Biochemist: The target is an ABM domain-containing protein from a Marinimicrobia bacterium: MSCIVIADFFVKPGGSEEFMEWANNDIFPGTRDYEGNVSIEAYVNQDDENQITFYEEWESRKHHEVYLEFRGTDGTMDYIEKMSENPPNIRYFDK

The starting minibinder is: SLSREEILEIIRQKIRAAAKKLKAKVKRIEAEAGGDPALQAKARARIDFWLDIFGFKVNGWVRALSPEDQAELRKLAEEELNQ

Co-folded model of the target and the binder:
């Protein structure tokens, strides 16, 4: 498996529980079924409860970029903007 | 099945609608920031995020098209944002 993706989200105060439930129940099943996804999980930062990180593994960076194009068309990014204090940050790593 | 011209027209309509929504969102974000420099910096970051999302949408819509059709539609996208 060739690519780790770390996406940091900066959720508005009080919204982290809702954001985690939305991610786990409404988003991640589709992500795990998407071509090239190996895994995805979300974690709340112990030092800042409003920061949530998605730790993802994909077969390649390109698979993740195609997945993001899909999510750009289905309303997911509008929800993220609504729930977020600041825009998310995405980083790519070798595995 | 849809013809090539029908597909192109559907995508043109999607591009025009998305650009109109983006321009309205940008105006709203700028108005919310007013003259406060700290709010202006946050507004710039939000606008850049939505510009990136617009780019991803266009890329997704045109991916399966010929290079010539992609170029036409990317030119349309740029023109719509600049109106």

Structural biologist: All structures and outcomes here are computed, not measured, so real binding may differ.

Biochemist: What happens when the binder takes K25R and F49W together?

Structural biologist: The pair ranks worse than the start. K25, in the binder's helix 1, forms salt bridges with the target's D78 and E81, while F49, in helix 2, rests against the target's M77, P87 and P88. With both enlarged, no reliable placement emerges, and either swap could be responsible.

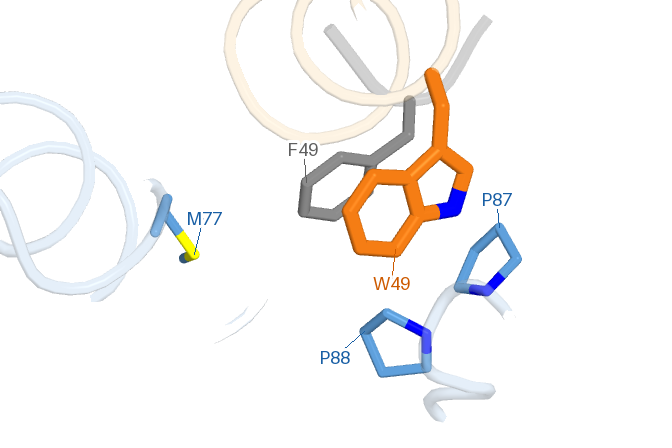
F49W near the target's M77, P87 and P88, with the old side chain gray, the new one orange and target residues blue. The close-ups each come from a single predicted structure, whose polar contacts are dashed; a bond that most other predictions lack is treated as absent in the text.

Biochemist: And F49W alone?

Structural biologist: It also scores below the start, with an uncertain binding position. Tryptophan is probably too bulky for the methionine and proline surface that phenylalanine fits.

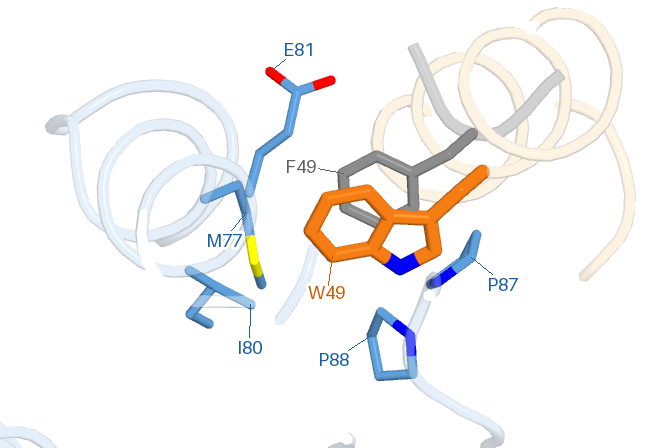
F49W with the target's M77, I80, E81, P87 and P88.

Biochemist: What about I53V in helix 2?

Structural biologist: It ranks about the same. Valine, one carbon smaller, still meets the target's M77, though the binder's F56 loses touch with the target's E69. The start remains the incumbent, our best design so far.

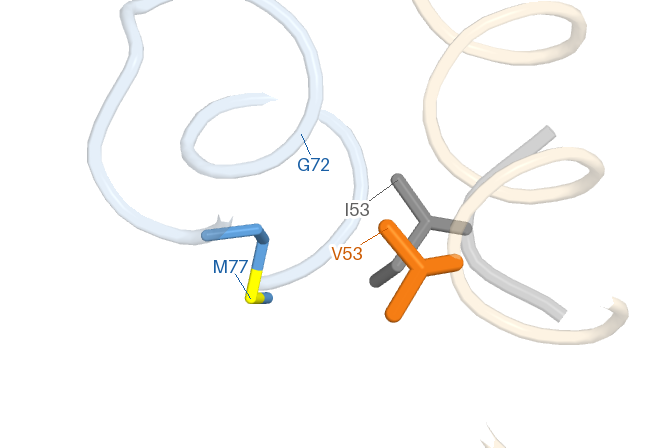
I53V beside the target's G72 and M77.

Biochemist: How does I29Y in helix 1 fare?

Structural biologist: Computed binding is essentially unchanged. Isoleucine only grazes the target's E81, whereas tyrosine hydrogen-bonds to it. An exposed hydrogen bond competes with water and may add little. The swap is not kept.

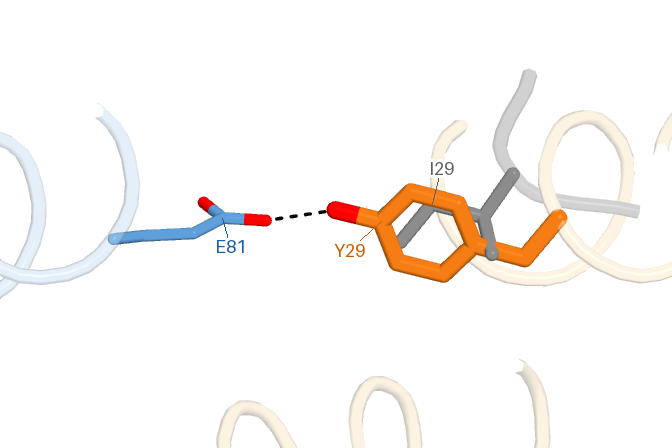
I29Y and the target's E81.

Biochemist: What does R63L do?

Structural biologist: It is a predicted loss. R63, in helix 2, pairs its positive charge with the target's E69. Leucine cannot, which may be why the binder no longer settles convincingly.

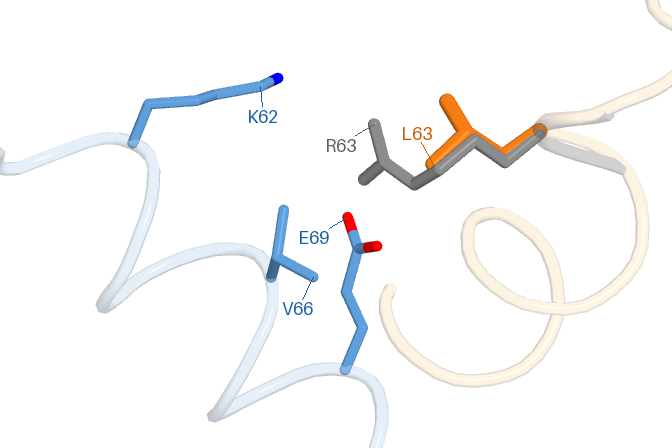
R63L, overlaid on the earlier pose, with the target's K62, V66 and E69.

Biochemist: And N59Y, one helical turn earlier?

Structural biologist: That is predicted to bind worse. The compact asparagine lies against the target's E69, and with tyrosine the arrangement becomes doubtful. A large ring may crowd that glutamate.

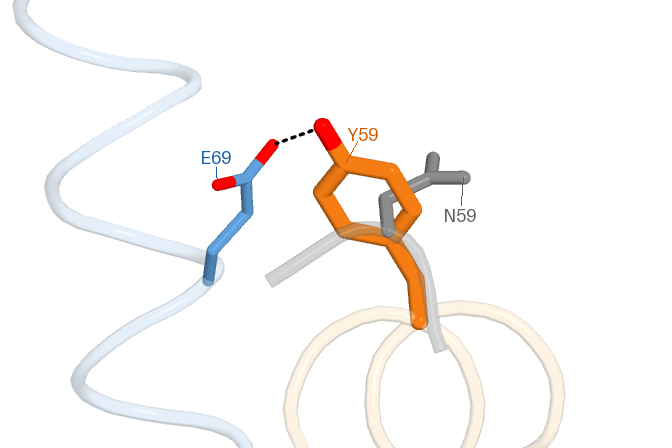
N59Y next to the target's E69.

Biochemist: Suppose N59V is combined with R63H?

Structural biologist: Computed binding goes down. Both original residues meet the target's E69, and the variant has no dependable pose. Valine is nonpolar and histidine is short and mostly neutral, so either might suit an acidic partner less.

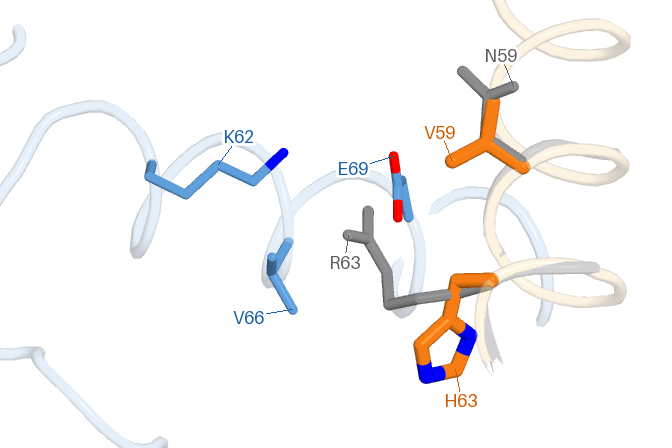
R63H and N59V, overlaid on the earlier pose, with the target's K62, V66 and E69.

Biochemist: What comes of G60N in helix 2?

Structural biologist: It ranks worse. Glycine just brushes the target's E69, and asparagine leaves the docking uncertain. The contacts don't reveal why.

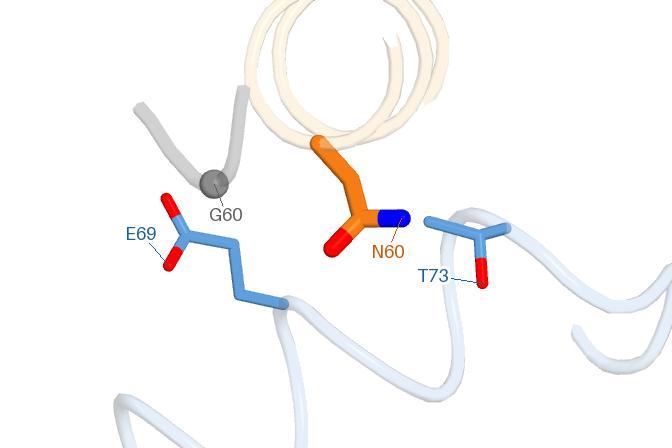
G60N near the target's E69 and T73.

Biochemist: How about W50R, also in helix 2?

Structural biologist: It scores below the incumbent. Tryptophan covers the target's M77, D78 and E81 and hydrogen-bonds to E81. Arginine gives no trustworthy complex, so a positive charge near those acids is apparently not enough.

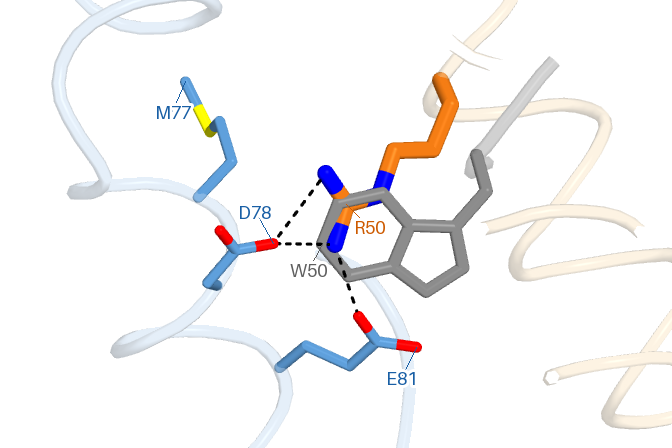
W50R with the target's M77, D78 and E81.

Biochemist: And W50N together with G60R?

Structural biologist: That is a large predicted gain, and it becomes the incumbent. N50 keeps the hydrogen bond to the target's E81 without tryptophan's broad packing, while R60 reaches across the target's E69, F70 and T73. The binder's F49, F56 and K57 gain contacts with E81, M77 and T73, respectively. Helix 2 may be seating more closely, but this step cannot divide the credit.

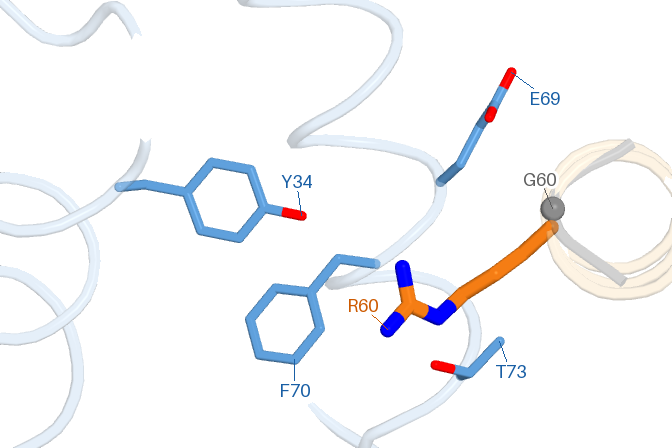
G60R with the target's Y34, E69, F70 and T73.

Biochemist: What does K25R do on this background?

Structural biologist: Computed binding drops sharply. Lysine has a salt bridge to the target's E81, and with arginine the binder finds no clear position. The charge is unchanged, so the shape of the side chain probably matters too.

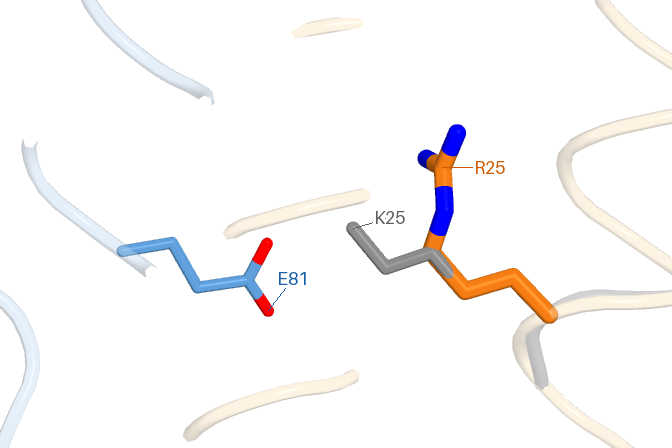
K25R, overlaid on the earlier pose, with the target's E81.

Biochemist: What about F56L in helix 2?

Structural biologist: It is predicted to bind better and is carried forward. Phenylalanine touches the target's L68, E69 and M77; leucine keeps the first two and trades M77 for G72. Farther along, the binder's K42 gains hydrogen bonds to the target's N86 and the backbone of E85. A smaller hydrophobic group may fit this helical surface more comfortably.

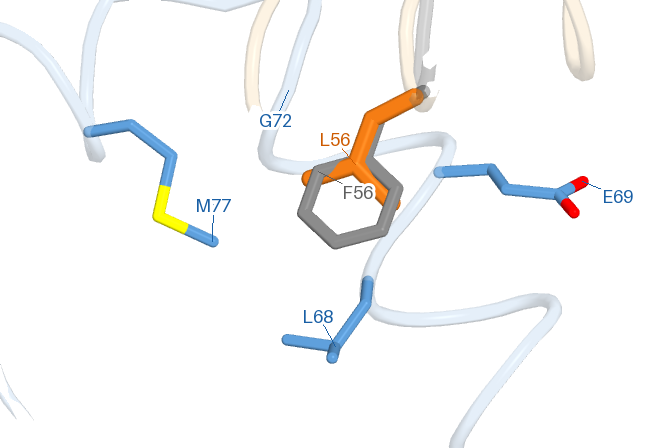
F56L among the target's L68, E69, G72 and M77.

Biochemist: How do K25L and A45V fare together?

Structural biologist: They rank far worse, without a credible pose. Leucine cannot make K25's salt bridge to the target's E81, and valine adds bulk where A45, in helix 2, sits against the target's P87. Either could hurt.

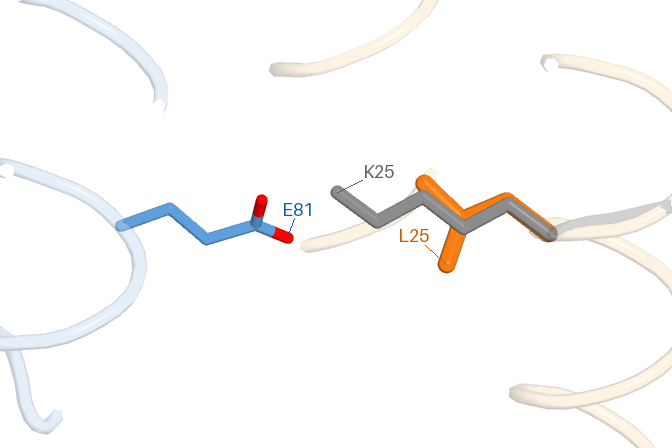
K25L, overlaid on the earlier pose, with the target's E81.

Biochemist: What if R60G restores the glycine?

Structural biologist: Computed binding goes up, making this the incumbent. Arginine's packing against the target's E69, F70 and T73 shrinks to a light touch on E69 and T73, and the binder's L56 and K57 lose G72 and T73, respectively. In exchange, the binder's F49 gains the target's I80, while N50 and I53 press against E81. Removing the long side chain may let the helix settle there. It also suggests that W50N drove the earlier gain.

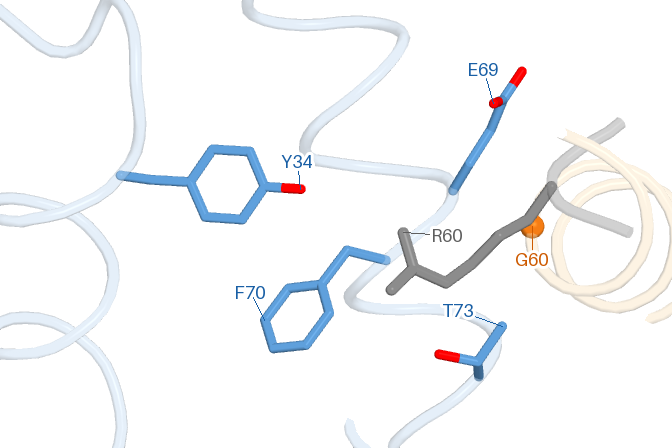
R60G with the target's Y34, E69, F70 and T73.

Biochemist: And I53V in this setting?

Structural biologist: This time it scores below the incumbent. Isoleucine now reaches the target's M77 and E81, but valine retains only M77, and the binder's F49 loses the target's I80. The extra carbon seems to matter once the packing around it has changed.

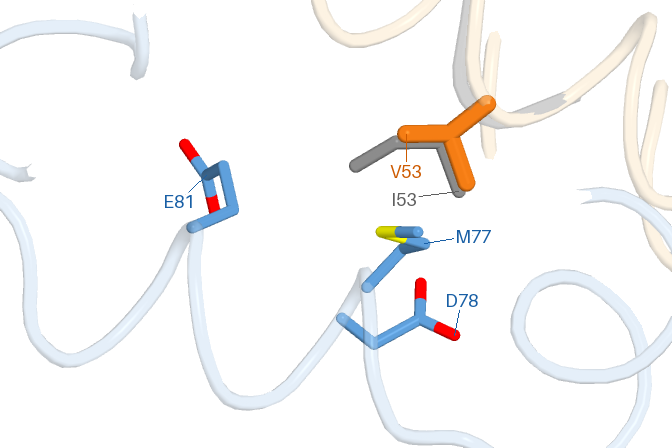
I53V near the target's M77, D78 and E81.

Biochemist: What does K25Y give?

Structural biologist: A large predicted loss, with the binder's placement unresolved. Tyrosine can donate a hydrogen bond, but it lacks the charge for a salt bridge to the target's E81. Along with the arginine result, this suggests the site needs both lysine's charge and its slender shape.

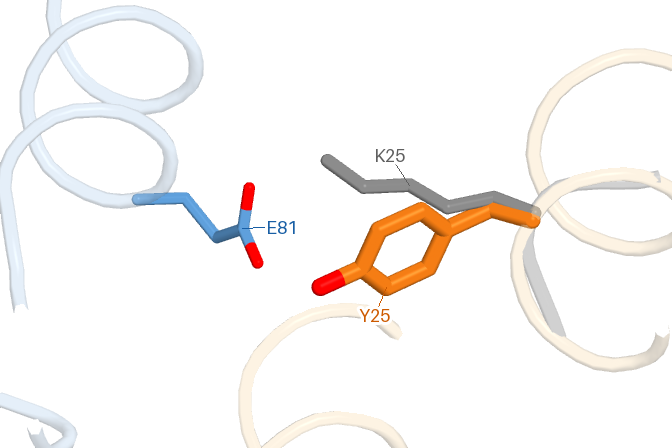
K25Y, overlaid on the earlier pose, with the target's E81.

Biochemist: What about N50W with K57Q, both in helix 2?

Structural biologist: The pair is predicted to bind far worse. Tryptophan regains the target's M77 and D78 and keeps the hydrogen bond to E81, but the binder's F49 loses I80 and E81, and I53 loses E81. Glutamine stays against the target's G72 and hydrogen-bonds to its backbone, yet gives up lysine's salt bridge to D78. The ring may push its neighbours away, the lost charge may matter, or both.

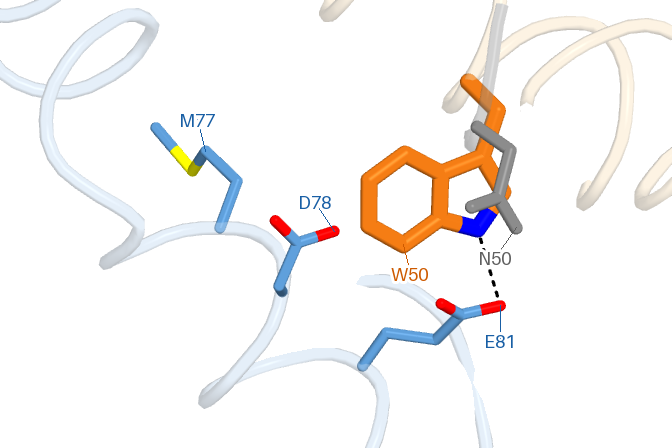
N50W with the target's M77, D78 and E81.

Biochemist: How does R63Y fare?

Structural biologist: It ranks far worse. Arginine lies against the target's V66 and forms a salt bridge with E69, whereas tyrosine holds no lasting contact. The binder's K57 also leaves the target's G72. As with leucine, losing the long, charged side chain seems to loosen this end of the interface.

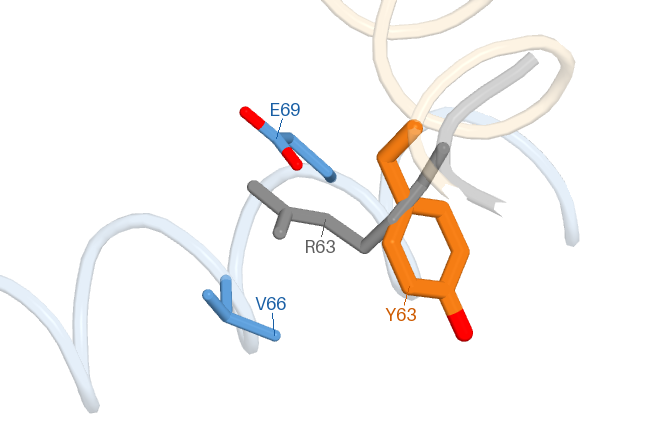
R63Y beside the target's V66 and E69.

Biochemist: And N59D with G60E?

Structural biologist: Computed binding falls steeply, and no convincing complex appears. N59 rests on the target's E69, and G60 skims E69 and T73. Two new negative charges beside that glutamate probably repel it, though crowding at position 60 could contribute.

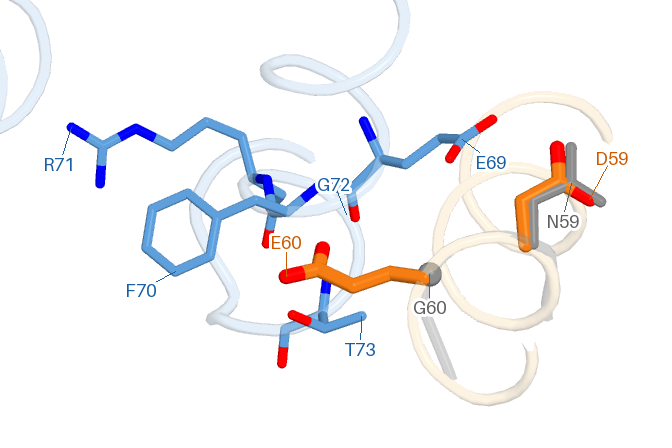
G60E and N59D, overlaid on the earlier pose, with the target's E69, F70, R71, G72 and T73.

Biochemist: Which design comes out best overall?

Structural biologist: The one carrying W50N and F56L, with glycine back at position 60. It ranks far better than the start, and its interface is predicted with confidence: SLSREEILEIIRQKIRAAAKKLKAKVKRIEAEAGGDPALQAKARARIDFNLDIFGLKVNGWVRALSPEDQAELRKLAEEELNQ

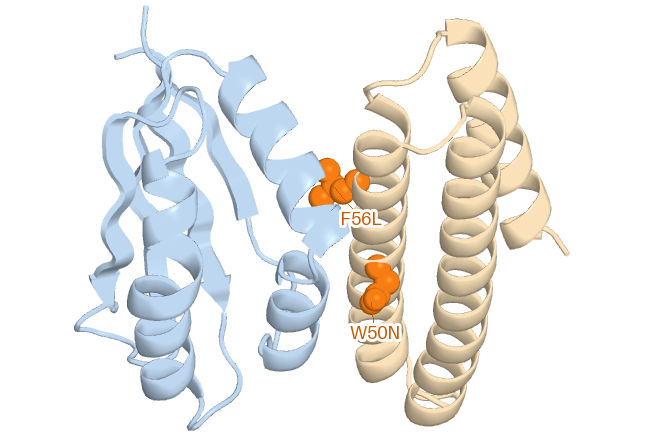
The final complex, with the target pale blue, the binder pale orange and side chains that differ from the start as orange spheres.

Biochemist: So what does this target want from a binder?

Structural biologist: The predictions favor a helix with a snug hydrophobic face, bordered by positive charges. The binder's F49 covers the target's M77, I80, E81, P87 and P88, supported by I53 on M77 and E81 and L56 on L68, E69 and M77. A45 meets the target's P87, and W61 meets T73.

For salt bridges, they favor the binder's K25 against the target's E81 and R63 against E69. The binder's K42, R46 and K57 also pair with E85, E81 and D78, respectively, though none was changed alone. Small residues suit the binder's remaining contact sites: asparagine at 50, hydrogen-bonding to the target's E81, with asparagine at 59 and glycine at 60 beside E69.

The predictions argue against larger rings at binder positions 49, 56 and 59, shortening I53, replacing K25 or R63, and probably against tryptophan at 50 or acidic residues facing the target's E69. A residue that makes more contacts of its own is not favored if it costs its neighbours their fit.